Researcher: The target is glutathione S-transferase D1 from Endopterygota: MDFYYIIESAPCRSILMLAQSLGVELNRKILSLKNGEHLTPEFLKINPQHTIPTLVDNGHSIWESRAILIYLAEAYGKDDSLYPKCPKKRAVVNQRLFFDLNLYGCFGDYYYPVARDKQTPVPERLTKLEGQLEFLNTFLDGQTYAANDSLSIADFTLFASVTTFAICDIDLSKYPNIVRWLENLSKTLPGADENQKGCELMKVYFK

The starting binder is a nanobody: EVQLVESGGGLVQAGGSLRLSCVASGITISNSAVAWYRQPPGNERDWVATIEGRRLMYADSVKGRFTVSRDNAKNTLYLQMNSLEPEDTATYYCWDVRYQIWGQGTLVTVSS

With each chain numbered sequentially, not by an antibody scheme, where do they meet?

Modeller: Around target helix residues L39, P41 and L44, and loop residues K34, N35 and H50. The binder's CDR3 covers target L39, P41, L44 and H50, with CDR1, CDR2 and framework residues alongside. All structures and outcomes here are computed predictions, with no laboratory measurement behind them.

Researcher: What does R55L+Y58F do to the binder?

Modeller: In CDR2, R55 grazes target L33 and Y58 grazes target N35. The mutant ranks worse than the start. It has no reliable pose, so contacts cannot explain why.

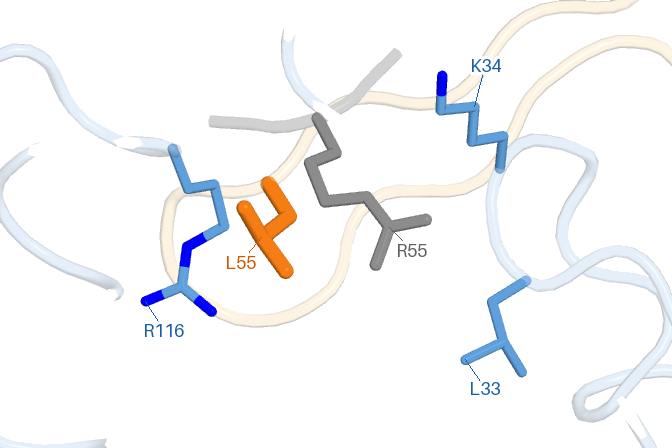
R55L near target L33, K34 and R116, with the old side chain gray, the new one orange and target residues blue. The close-ups each come from a single predicted structure, whose polar contacts are dashed; the description keeps to bonds found in a majority of the models.

Researcher: And E52F+Q100E?

Modeller: E52 in CDR2 brushes target H38 and L39, while Q100 in CDR3 rests on target L44. Predicted affinity falls sharply, and the placement is uncertain. The ring may crowd the site, or a charge may sit poorly beside leucine.

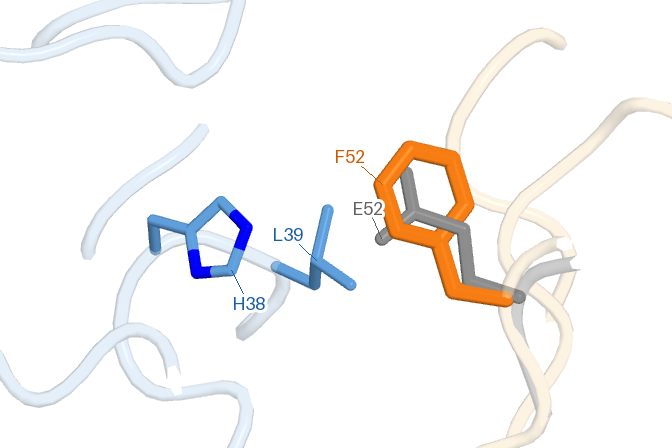
E52F, overlaid on the earlier pose, near target H38 and L39.

Researcher: What about S32D+R55W?

Modeller: S32 in CDR1 has no steady contact, and R55 only skims target L33. The modelled interface improves, making this the current lead. D32 has no steady partner either, but W55 lies against target R116 and F206. Its broad ring plausibly suits both, though the two changes cannot be separated.

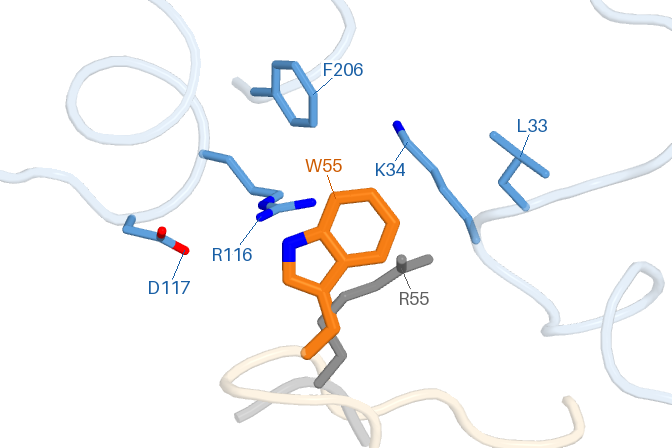
R55W among target L33, K34, R116, D117 and F206.

Researcher: How does V97M fare on that background?

Modeller: V97 in CDR3 sits against target L39 and L44. Methionine is predicted to destabilize the complex greatly, and no dependable pose emerges. It is hydrophobic too, so its greater length or lack of branching may be the problem.

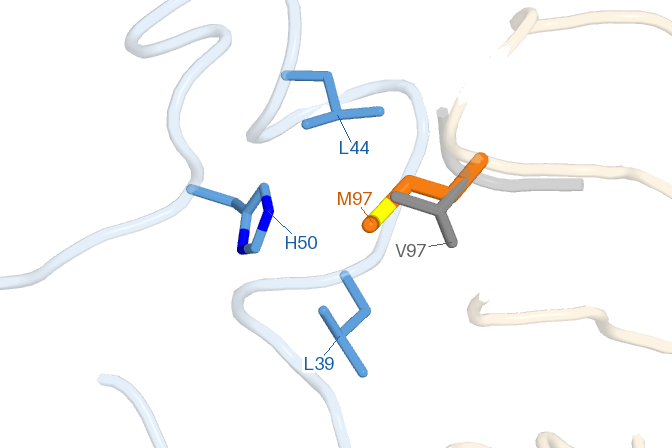
V97M beside target L39, L44 and H50.

Researcher: What happens with A33G+W95F?

Modeller: A33 in CDR1 touches target L39, and W95 in CDR3 touches target P41. Predicted affinity rises, and both changes join the current lead. G33 has no steady contact, while F95 meets target P41 and L44. Binder D32 and V97 now reach target H50, and binder E52 settles against target L39. Trimming these side chains may let the surfaces fit more closely.

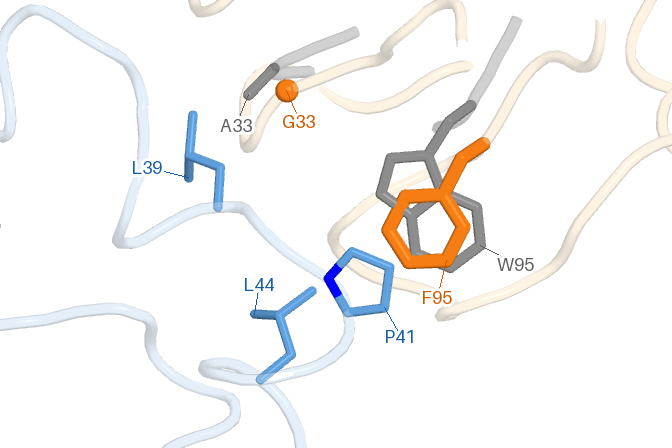
W95F and A33G with target L39, P41 and L44.

Researcher: And D32Y+V97L?

Modeller: D32 contacts target H50, and V97 contacts target L39, L44 and H50. This mutant is much less likely to bind, by the model, and cannot be placed reliably. Either larger side chain could crowd the area around target H50.

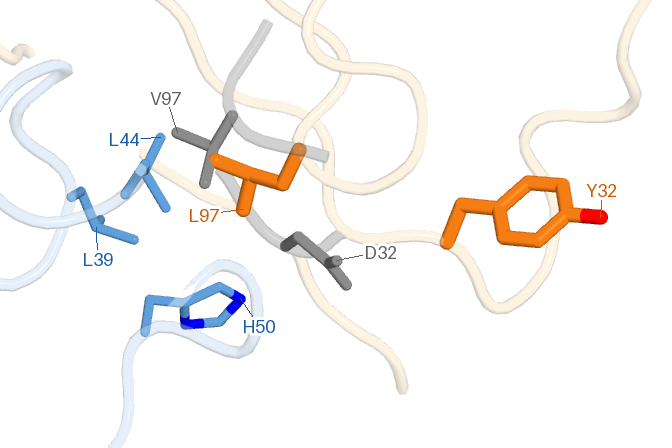
V97L and D32Y with target L39, L44 and H50.

Researcher: What about E52L+F95W?

Modeller: E52 leans on target L39, and F95 on target P41 and L44. The modelled interface deteriorates badly, leaving no trustworthy pose. Tryptophan may be too bulky for the adjusted fit, but losing the glutamate could also matter.

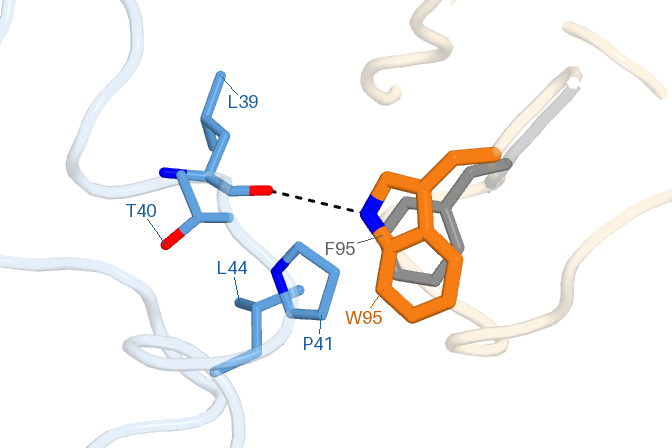
F95W near target L39, T40, P41 and L44.

Researcher: What does R54G do?

Modeller: R54 in CDR2 makes only glancing contact with target D117 and Q119. The ranking is essentially unchanged, so the current lead keeps R54. G54 has no steady contact, while binder E52 gains a hydrogen bond to target H38. The arginine probably contributes little, or that bond offsets its loss.

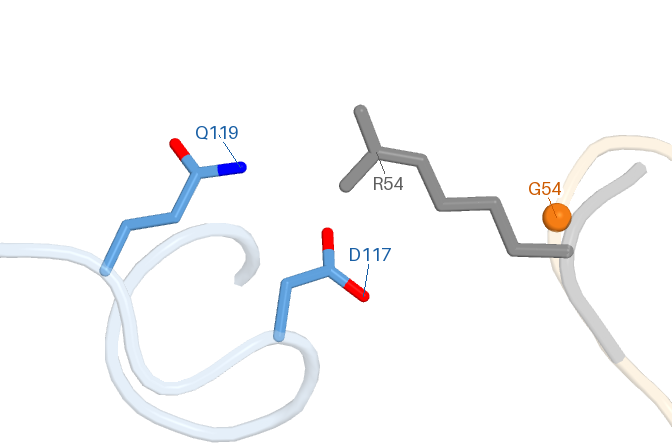
R54G near target D117 and Q119.

Researcher: And W55F+F95W?

Modeller: W55 rests on target R116, and F95 on target P41 and L44. Exchanging the rings ranks far worse. Both new residues keep those same partners, so the contacts do not explain it. Ring size may matter at either position.

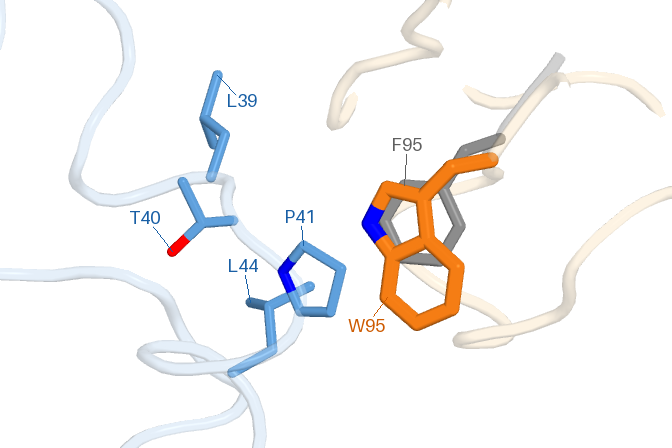
F95W beside target L39, T40, P41 and L44.

Researcher: How about D32P+V97L?

Modeller: Both original residues touch target H50, with V97 also against target L39 and L44. Predicted affinity falls steeply, and the pose is unresolved. Proline could distort CDR1, while leucine may fit poorly where valine sits.

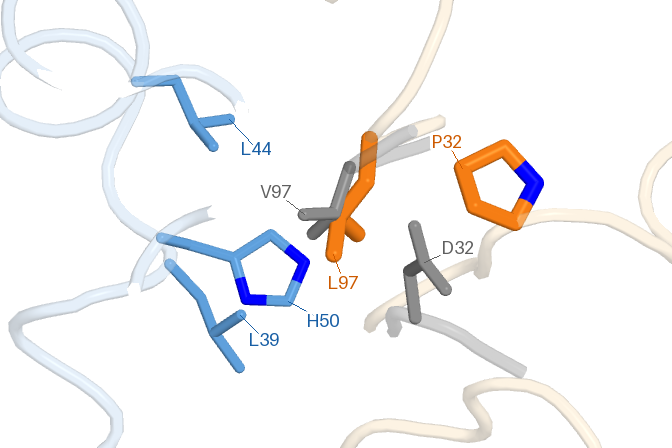
V97L and D32P with target L39, L44 and H50.

Researcher: And D32A+V97Q?

Modeller: The same contacts with target L39, L44 and H50 are involved. The pair is predicted to destabilize the complex severely, with no clear pose. Alanine removes a carboxylate near histidine, and glutamine brings a longer, polar group toward two leucines. Either could be costly.

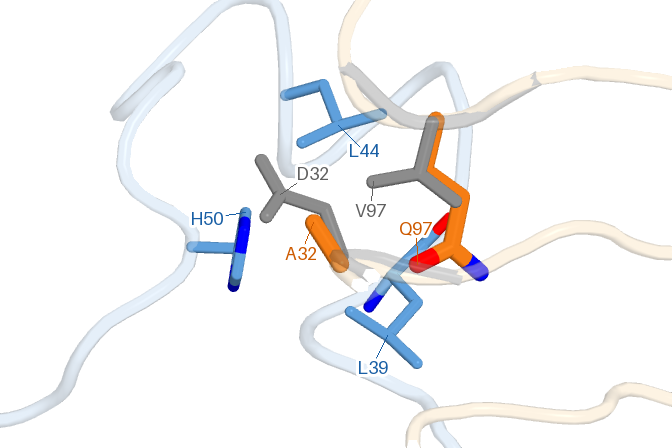
V97Q and D32A, overlaid on the earlier pose, with target L39, L44 and H50.

Researcher: What does D32T do alone?

Modeller: D32 lies against target H50. The mutant ranks worse, and T32 holds no steady contact. This single change suggests that aspartate's shape or charge suits the histidine better than threonine's branched, neutral side chain does.

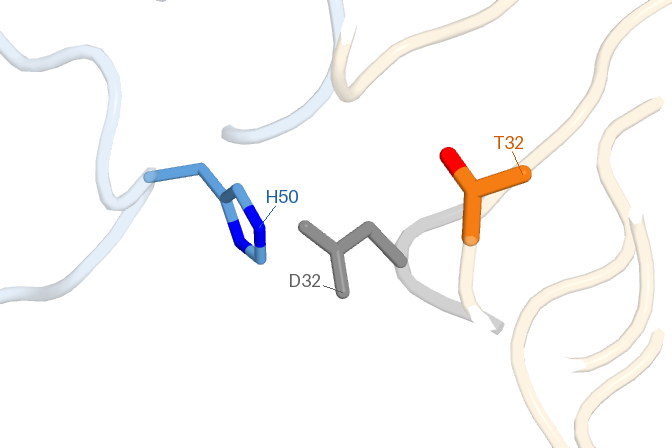
D32T near target H50.

Researcher: What about R54Y+F95I?

Modeller: R54 grazes target D117 and Q119, while F95 covers target P41 and L44. By the model, binding becomes far less likely, and the placement is doubtful. Since position 54 tolerates glycine, losing the ring at 95 is the likelier cause, although tyrosine could also clash.

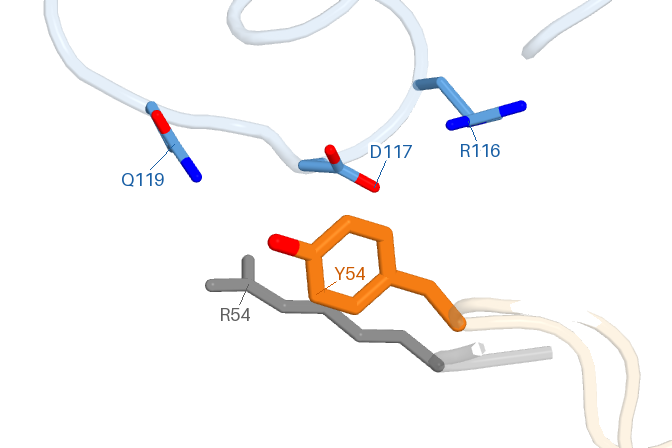
R54Y, overlaid on the earlier pose, near target R116, D117 and Q119.

Researcher: And D32A+T50I?

Modeller: D32 touches target H50, and the binder's T50, in CDR2, just brushes target L39. There is a large fall in predicted affinity, without a reliable pose. Losing the aspartate probably contributes, and isoleucine's share is unknown.

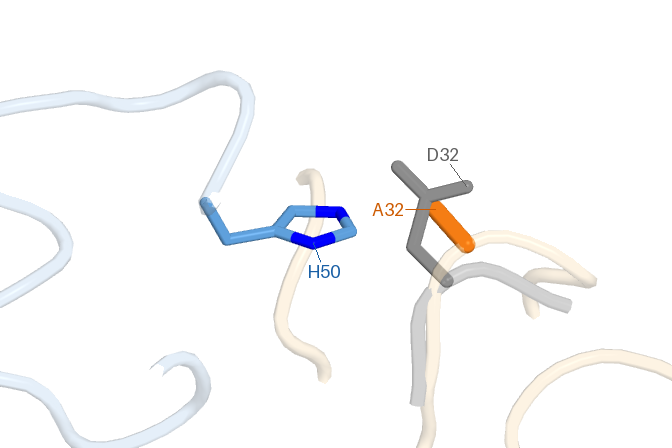
D32A near target H50.

Researcher: How does T50I+F95V fare?

Modeller: Binder T50 skims target L39, and F95 sits on target P41 and L44. The modelled interface deteriorates greatly, and the new contacts are uncertain. Valine may be too small to replace the ring, or isoleucine may crowd its neighbours.

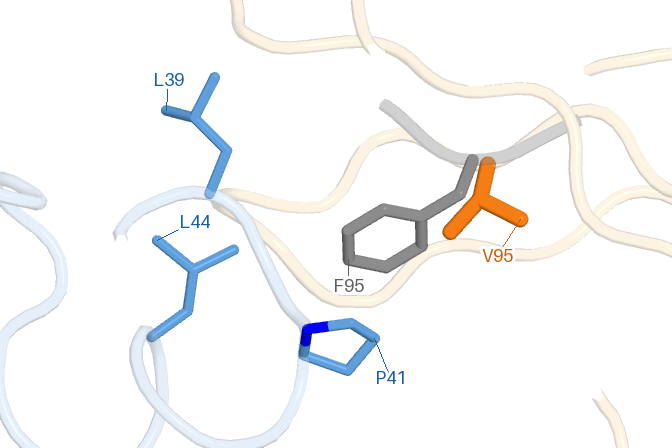
F95V, overlaid on the earlier pose, with target L39, P41 and L44.

Researcher: What about V97L alone?

Modeller: V97 nestles against target L39, L44 and H50. Leucine ranks far worse and gives no dependable pose. An extra carbon and a shifted branch seem enough to spoil the fit. This change could account for both earlier pairs containing it, so they say little about tyrosine or proline at binder position 32.

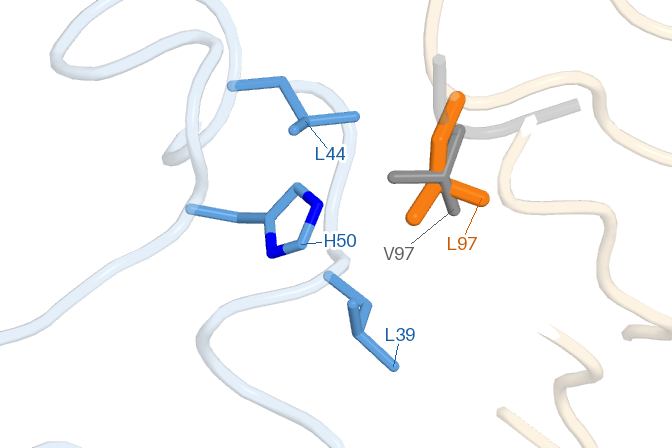
V97L beside target L39, L44 and H50.

Researcher: And S30G?

Modeller: S30 in CDR1 has no steady target contact. The change is predicted to stabilize the complex and enters the current lead. G30 has no steady contact either, so the effect looks indirect. Glycine may let the loop adopt a more suitable backbone shape.

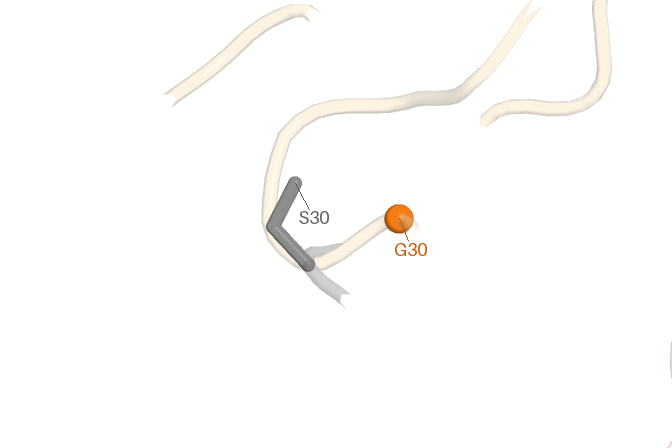
S30G, with no target residue close enough to be drawn.

Researcher: Which design is best overall?

Modeller: The one carrying S30G+S32D+A33G+R55W+W95F, which ranks far better than the start and has a confidently predicted interface: EVQLVESGGGLVQAGGSLRLSCVASGITIGNDGVAWYRQPPGNERDWVATIEGRWLMYADSVKGRFTVSRDNAKNTLYLQMNSLEPEDTATYYCFDVRYQIWGQGTLVTVSS

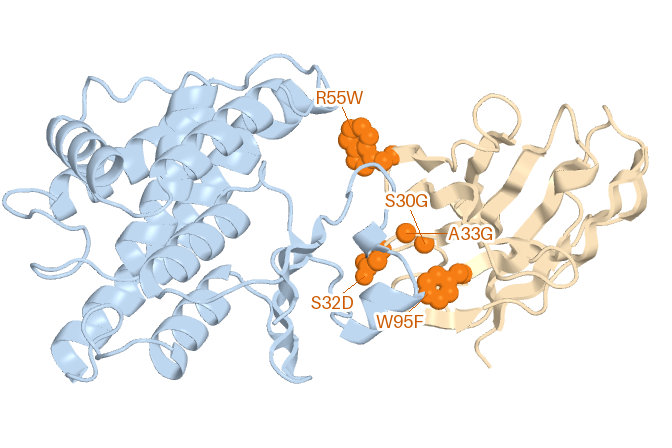
The final complex, with the target pale blue, the binder pale orange and side chains that differ from the start as orange spheres.

Researcher: What does this target want from a binder?

Modeller: The predictions favor closely fitted hydrophobic contacts over target L39, P41 and L44. Binder V97 supplies a compact, branched side chain against the two leucines, and F95 a single aromatic ring against target P41 and L44. Around them, binder Y37 and W102 meet target P41, Q100 meets target L44, and E52 meets target L39. Binder W47 and M57, never varied, cover target N35 and K34 respectively.

They also favor aspartate at binder position 32, which hydrogen-bonds to target H50 in the final model, and glycine at 30. Tryptophan at 55, against target R116, and glycine at 33 belong to the favored combination, though neither they nor F95 are assessed alone.

The clearest things to avoid are longer side chains at 97, even hydrophobic ones, and threonine in place of D32. Mutants replacing binder F95, E52 or T50 all rank far worse too, but each carries a second change, so those warnings are less certain.